# Substitutions in a minibinder against an HD domain-containing protein

The target was an HD domain-containing protein, possibly a single domain of it. Its site was a largely helical surface that mixed nonpolar and charged side chains.

Target sequence: MAGYLARTRQDPRAETAFHLAAEWSPGQTTDGVDALSHAVNVANTLGRYTPDAPPQVVAACLLHAVPQWPMADEAVHELVEARCGVEARLLLEALRAERAVLTDPSGRGVEGHLRLLRTMPWLTHATLTFKIVTFRYLTGRTVPRRDDEPAGGPFSSPDSQVPYLRQLHALAVAVVPQMMGDAYARLLDQCLPVTAAAPSR

Starting binder, 81 residues: SARLRRQERELVRLWQRFLRYGHDAPNLDGQDEAIAEIVQLVFRIAHILESDPDDEDHDRIDRFLDELERLVEDAIAAAEA

Backbone model:
């Protein structure tokens, strides 16, 4: 699938989003990976499971993949609307909203976000894509353990994101291609527990 | 056109208001259907806006925006109850 992003970038919406992501990414990383390389991995993973995803979805994914934008969020949303279209803006806003929901220790907003995932076109596909890429980084990572280093990552605490990630899988079964849901479930099982790469069923 | 940009701004306003205040409503059976209706209408309007709308399309969008506002405000009222 080395060609998926190249083909999709023939559409101006995806091409513009790629150039913005490339312009904004220097000096940033996601899970230890260069931010632009991560954005490319996300776009190609989306294409692997959902090759019919339209260019505005790719645009939203590329821009969401940049951890920090160089301007206020509303200015970015306005730029995306003008250059990538209103659908790209709507999807990008929903993708970013997940961050606020998952960083709130009260758990408020999780149920509402799951409703968006069930109903909004392409939101579940895009969300699973980001999780799949993260899971691949975590399962492929070999980190020498120091005695004073705590276990890290999103699965180091029993009360972390795991309940949400399981609810996401249950919801996704009805929405995404079976191969994508199966890949998500296998990778999630491989990340749980962090200290054992136990065979998952 | 000015009409197009006004309609886009109104759609975005209602979407952001819904995302901030409206989609956390209590999970009753009718509530899930109301949320789905809002999301479907938002994307229906967005699709027409991006498809080079003619005058009839713009009139339809105005009617859909009126309906969307009612649905969003009902969802917000339910979330605050």
């Amino acid at each position: 699938m080395a060609g998926y992003l190249a083909r999709t970038r023939q559409d101006p919406r995806a091409e513009t989003a790629f150039h913005l992501a490339a312009e904004w990414s220097p000096g940033q990383t996601t899970d230890g990976v260069d931010a632009l390389s991560h954005a490319v991995n996300v776009a190609n993973t989306l294409g692997r499971y959902t090759p019919d995803a339209p260019p505005q979805v790719v645009a939203a994914c590329l821009l969401h993949a940049v951890p920090q934008w160089p301007m206020a969020d509303e200015a970015v949303h306005e730029l995306v609307e003008a250059r990538c279209g209103v659908e790209a803006r709507l999807l990008l806003e929903a993708l970013r909203a997940e961050r606020a929901v998952l960083t709130d220790p009260s758990g408020r907003g999780v149920e509402g976000h799951l409703r968006l995932l069930r109903t909004m076109p392409w939101l579940t596909h895009a969300t699973l894509t980001f999780k799949i890429v993260t899971f691949r980084y975590l399962t492929g990572r070999t980190v020498p353990r120091r005695d004073d280093e705590p276990a890290g990552g999103p699965f180091s605490s029993p009360d972390s994101q795991v309940p949400y990630l399981r609810q996401l899988h249950a919801l996704a079964v009805a929405v995404v291609p079976q191969m994508m849901g199966d890949a998500y479930a296998r990778l999630l099982d491989q990340c749980l527990p962090v200290t054992a790469a136990a065979p998952s069923r | 056109s000015a009409r197009l940009r006004r309609q886009e701004r109104e759609l975005v306003r209602l979407w952001q208001r819904f995302l901030r205040y409206g989609h956390d409503a209590p999970n009753l059976d009718g509530q899930d259907e109301a949320i789905a209706e809002i999301v479907q209408l938002v994307f229906r309007i967005a699709h027409i806006l991006e498809s080079d709308p003619d005058d009839e399309d713009h009139d339809r969008i105005d009617r859909f925006l009126d309906e969307l506002e009612r649905l969003v405000e009902d969802a917000i009222a339910a979330a605050e109850a």

All structures and effects on binding were computed, not measured. Each variant was compared with its parent, the best design up to that point. Residues belong to the binder unless marked as the target's.

## p.Ala36Leu

With p.Ala36Leu in helix 2, predicted affinity was essentially unchanged. Leucine rested against target Thr119, as alanine had, so the extra bulk found no new partner. The starting design remained the parent.

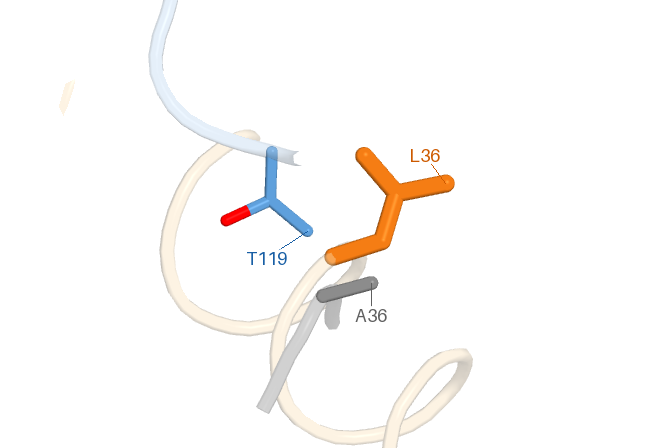
Position 36 in p.Ala36Leu beside target Thr119, with the old side chain gray, the new one orange and target residues blue. Here and below, any dashes link polar atoms that lie close in one sampled model; only those that persist from model to model count as bonds in the text.

## p.Glu50His

Predicted binding was far weaker with p.Glu50His, which was discarded. In helix 2, Glu50 had lain against target Gly85, Val86 and Glu87, hydrogen-bonding to the backbone of the last two. Histidine merely grazed target Arg13. A carboxylate is well suited to accepting bonds from backbone NH groups, which probably outweighed any repulsion from target Glu87.

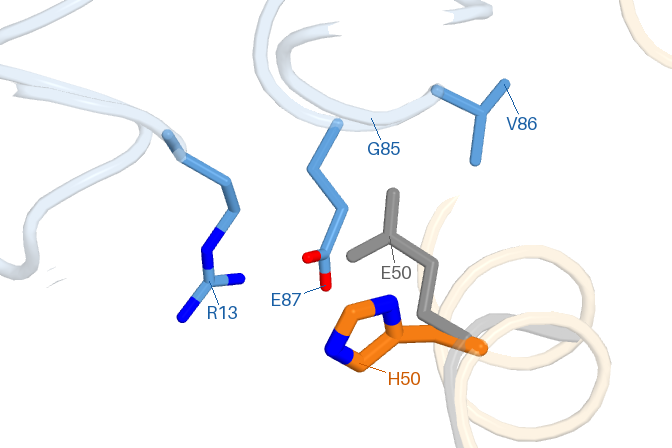
Close-up of p.Glu50His with target Arg13, Gly85, Val86 and Glu87.

## p.Ala36His + p.Val42Ala + p.Arg60Glu

This combination was expected to enhance affinity and became the parent. His36 still met target Thr119, Ala42 only brushed target Leu90, and position 60 in helix 3 had no lasting target contact either way. Elsewhere, Leu11 gained packing on target Leu90, while Trp15 bonded to that residue's backbone and settled against target Glu93. Helix 1 may have seated better, but no single substitution could be credited.

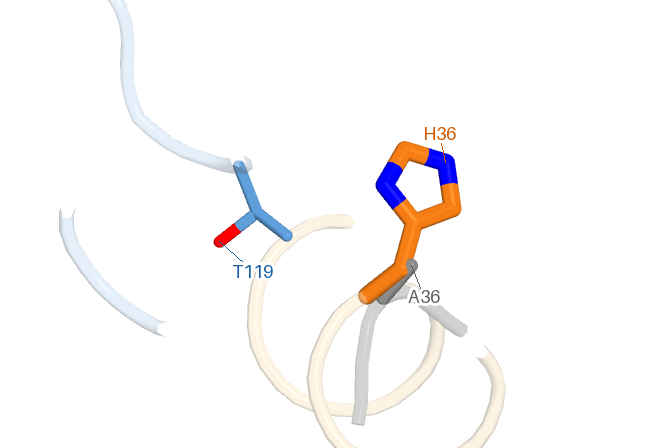
Close-up of p.Ala36His with target Thr119.

## p.Leu19Ile + p.Ala42Ile + p.Glu50Ala

Predicted affinity fell sharply with these substitutions, and the parent was kept. Residue 19 in helix 1 traded target Glu93 and Ala94 for target Leu116, while Ile42 remained peripheral. Ala50 lost the backbone hydrogen bonds and the salt bridge to target Arg13 that Glu50 made in this parent. Given the histidine result, position 50 was the likeliest cause, though it was not isolated here.

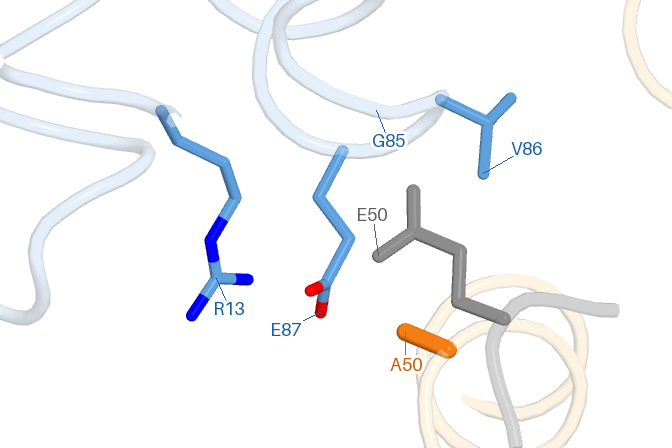
Close-up of p.Glu50Ala with target Arg13, Gly85, Val86 and Glu87.

## p.Leu11Lys + p.Val12Ile + p.Asp29Ala

These substitutions were predicted to weaken binding greatly and were dropped. The complex could not be modelled reliably, leaving the new contacts unknown. In the parent, Leu11 and Val12 of helix 1 had leaned on target Leu90 and Arg89, while loop residue Asp29 scarcely reached target Arg115. Placing a charged lysine against a leucine was one plausible cause.

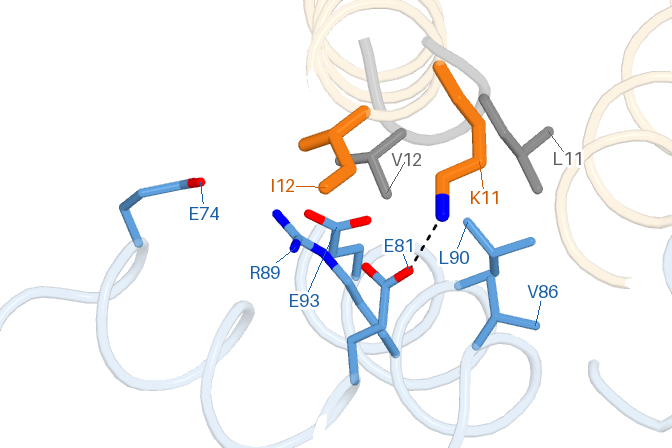
Close-up of p.Leu11Lys + p.Val12Ile with target residues including Val86, Arg89 and Leu90.

## p.Phe43Met + p.Glu50Tyr

The pair was expected to reduce affinity and was not retained. Met43 in helix 2 preserved phenylalanine's contacts with target Glu87, Leu90 and Met120. Tyr50 touched and hydrogen-bonded to target Arg13 but gave up the salt bridge and backbone bonds. This again suggested a need for the carboxylate, although methionine may have contributed.

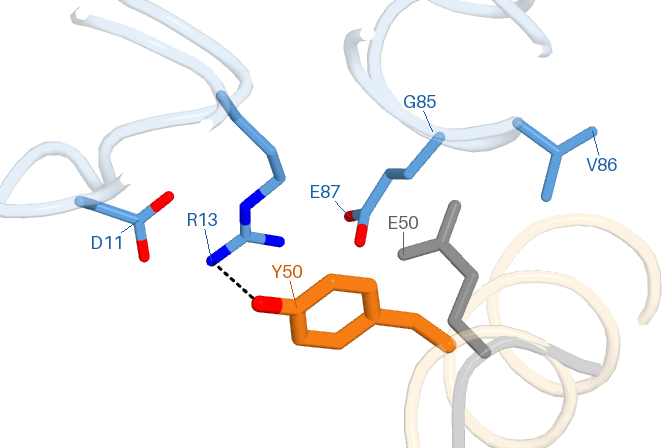
Close-up of p.Glu50Tyr with target Asp11, Arg13, Gly85, Val86 and Glu87.

## p.Ser51Asn

Predicted binding held steady with p.Ser51Asn. Neither small polar side chain engaged the target consistently from this loop, and serine stayed.

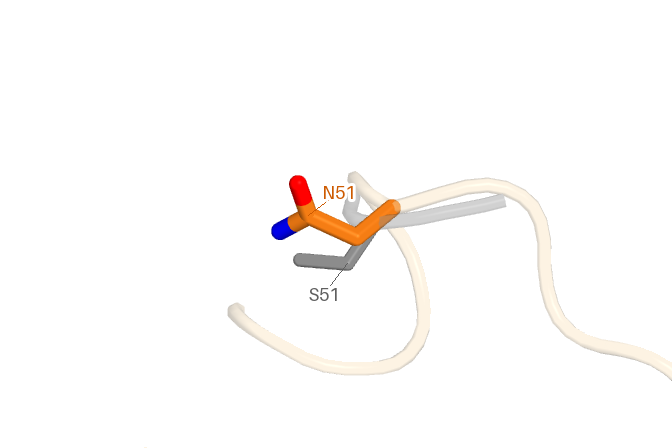
Close-up of p.Ser51Asn, with no target residue near enough to draw.

## p.Leu49Asn

With p.Leu49Asn, predicted affinity fell, so leucine was kept. Neither residue made a persistent target contact, leaving the loss unexplained by the interface. Asparagine favors helices less than leucine and may have unsettled helix 2 beside Glu50.

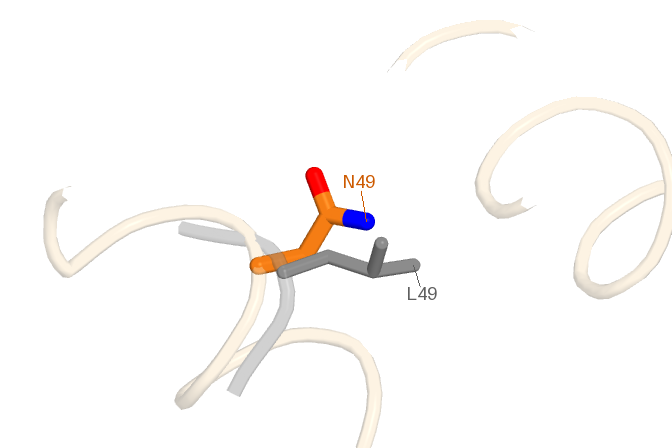
Close-up of p.Leu49Asn, with no target residue near enough to draw.

## p.Pro26Glu + p.His36Ala

Predicted binding was stronger with this pair, which became the parent. Pro26 had offered the target no stable contact, whereas Glu26 reached from its loop to form a salt bridge with target Arg108. Position 36, restored to alanine, still touched target Thr119. The new charge pair was the more obvious explanation, but the two effects were not separated.

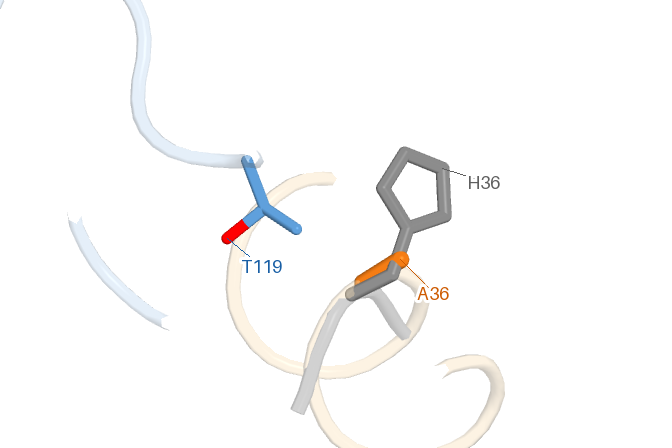
Close-up of p.His36Ala with target Thr119.

## p.Gln16Gly + p.Gln31Asp

Together these substitutions were predicted to weaken binding, and neither was adopted. Gln16 in helix 1 had hydrogen-bonded to target Glu74 and Glu93, as suits an amide facing carboxylates. Glycine lost both bonds and may have loosened the helix. Position 31 in helix 2 stayed clear of the target, but the salt bridge from Glu26 also disappeared.

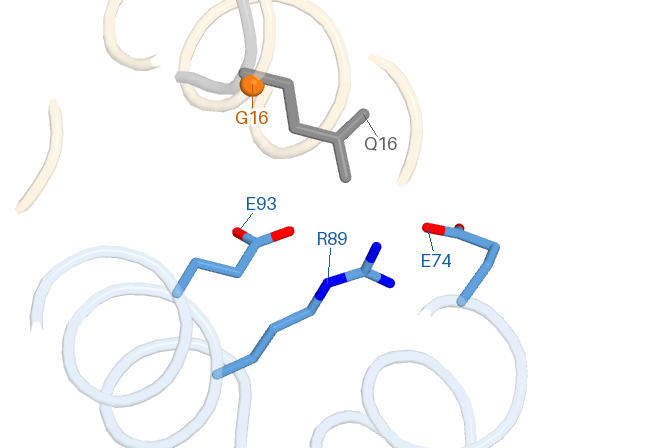
Close-up of p.Gln16Gly with target Glu74, Arg89 and Glu93.

## p.Gly22Leu

Predicted affinity rose with p.Gly22Leu, making this variant the parent. Gly22 in helix 1 had hardly reached target Gly109 and Gly112, whereas leucine nestled against target Gly112 and Leu116. A target glycine leaves room on a helix surface, and leucine probably filled it with nonpolar bulk while also stabilizing its own helix. The gain came despite Phe18 losing contact with target Leu116.

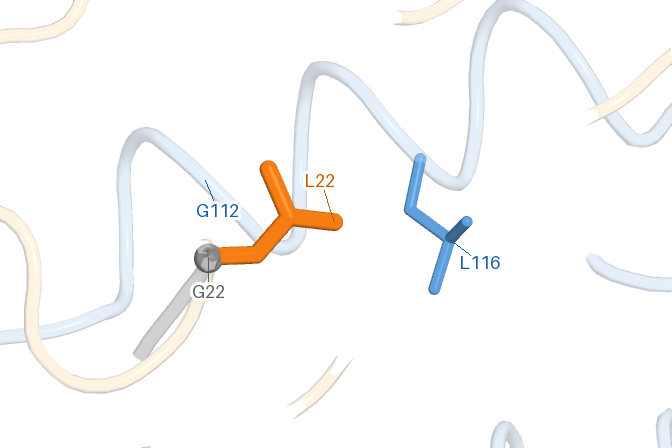
Close-up of p.Gly22Leu with target Gly112 and Leu116.

## p.His23Tyr + p.Ala36Gln

This pair was expected to leave affinity about the same, and the parent stood. His23 in helix 1 had rested on target Val101. Tyrosine also covered target Ala97, Gly109, Gly112 and His113, hydrogen-bonding to the last. Gln36 lay closer against target Thr119 than alanine had. The broader contact brought no evident benefit.

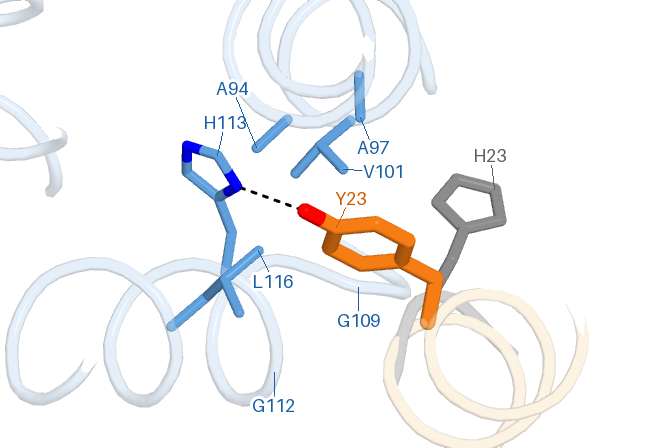
Close-up of p.His23Tyr with target residues including Ala97, Val101, Gly109, Gly112 and His113.

## p.Leu22Tyr + p.Ile35Phe

Predicted binding was weaker with these substitutions, so both were set aside. Tyr22 lost leucine's packing and only skimmed target Gly109 and Gly112. Phe35 in helix 2 kept isoleucine's contact with target Arg115 and also reached target Gly112. The two rings may have competed for space that leucine had filled well.

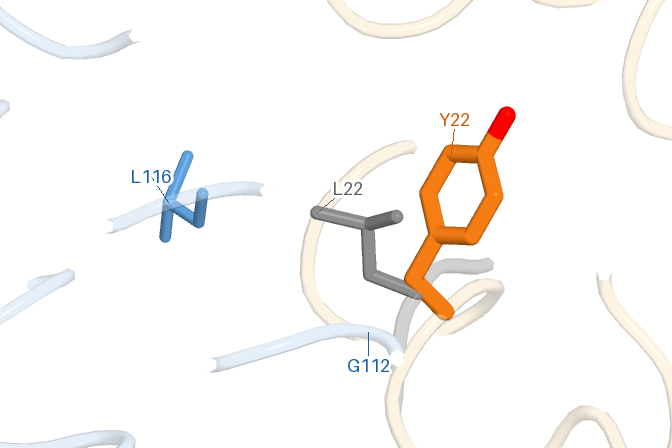
Close-up of p.Leu22Tyr with target Gly112 and Leu116.

## p.His23Leu + p.Gln31Leu

Predicted affinity barely moved with this pair, and the parent was retained. Leu23 added target Gly109 and His113 to the existing contact with target Val101, while residue 31 remained out of contact. Position 23 appeared to tolerate both aromatic and aliphatic side chains.

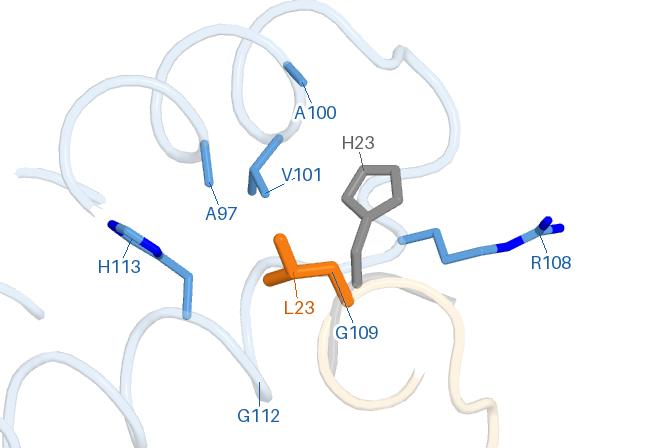
Close-up of p.His23Leu with target residues including Val101, Gly109 and His113.

## p.Asp29Asn + p.Asp32Asn + p.Val39Thr

These substitutions made little difference to predicted binding and were not carried forward. Residue 29 remained marginal. In helix 2, Asn32 replaced salt bridges to target Arg115 and Arg118 with a hydrogen bond to the former. Thr39 still packed against target Met120 and now hydrogen-bonded to target Thr119. Either the salt bridges contributed little or the new bonds compensated.

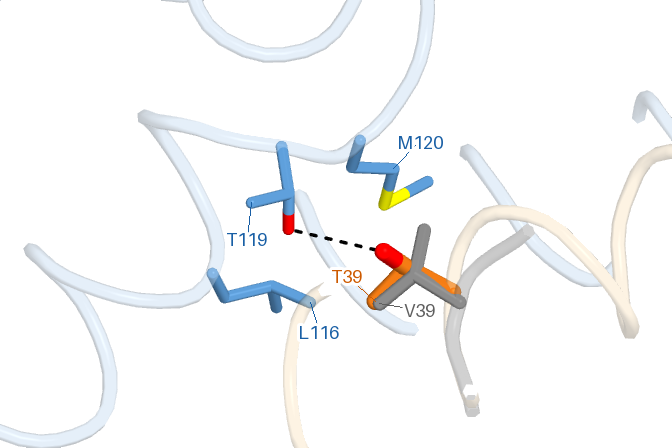
Close-up of p.Val39Thr with target Leu116, Thr119 and Met120.

## The final design and what the target favored

The best design carried p.Gly22Leu + p.Pro26Glu + p.Val42Ala + p.Arg60Glu. Its interface was modelled with confidence, and its predicted binding was far stronger than that of the starting design.

Final sequence: SARLRRQERELVRLWQRFLRYLHDAENLDGQDEAIAEIVQLAFRIAHILESDPDDEDHDEIDRFLDELERLVEDAIAAAEA

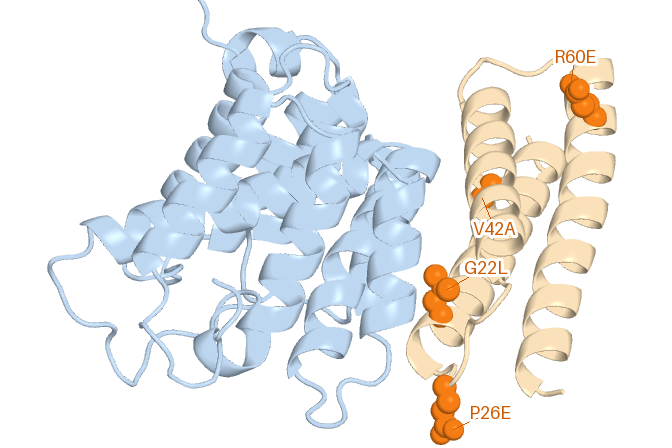
The final complex, with the target pale blue, the binder pale orange and side chains that differ from the start as orange spheres.

The predictions favored a nonpolar center, with Leu11, Trp15, Leu19, Val39 and Phe43 covering target Leu90, Leu116 and Met120. Leucine at 22 extended this surface over target Gly112. Around it, the best-supported polar requirement was glutamate at 50, bonded to the backbone of target Val86 and Glu87 and paired with target Arg13. Leucine was preferred to asparagine at neighboring position 49, which touched target Val86 in the final model. Evidence from combined substitutions also favored glutamine at 16, facing target Glu74 and Glu93, and glutamate at 26, facing target Arg108.

Positions 23, 36 and 51 appeared tolerant. The predictions argued most clearly against replacing Glu50 or putting asparagine at 49. More tentatively, they disfavored a charge at 11, glycine at 16 and paired aromatic rings at 22 and 35.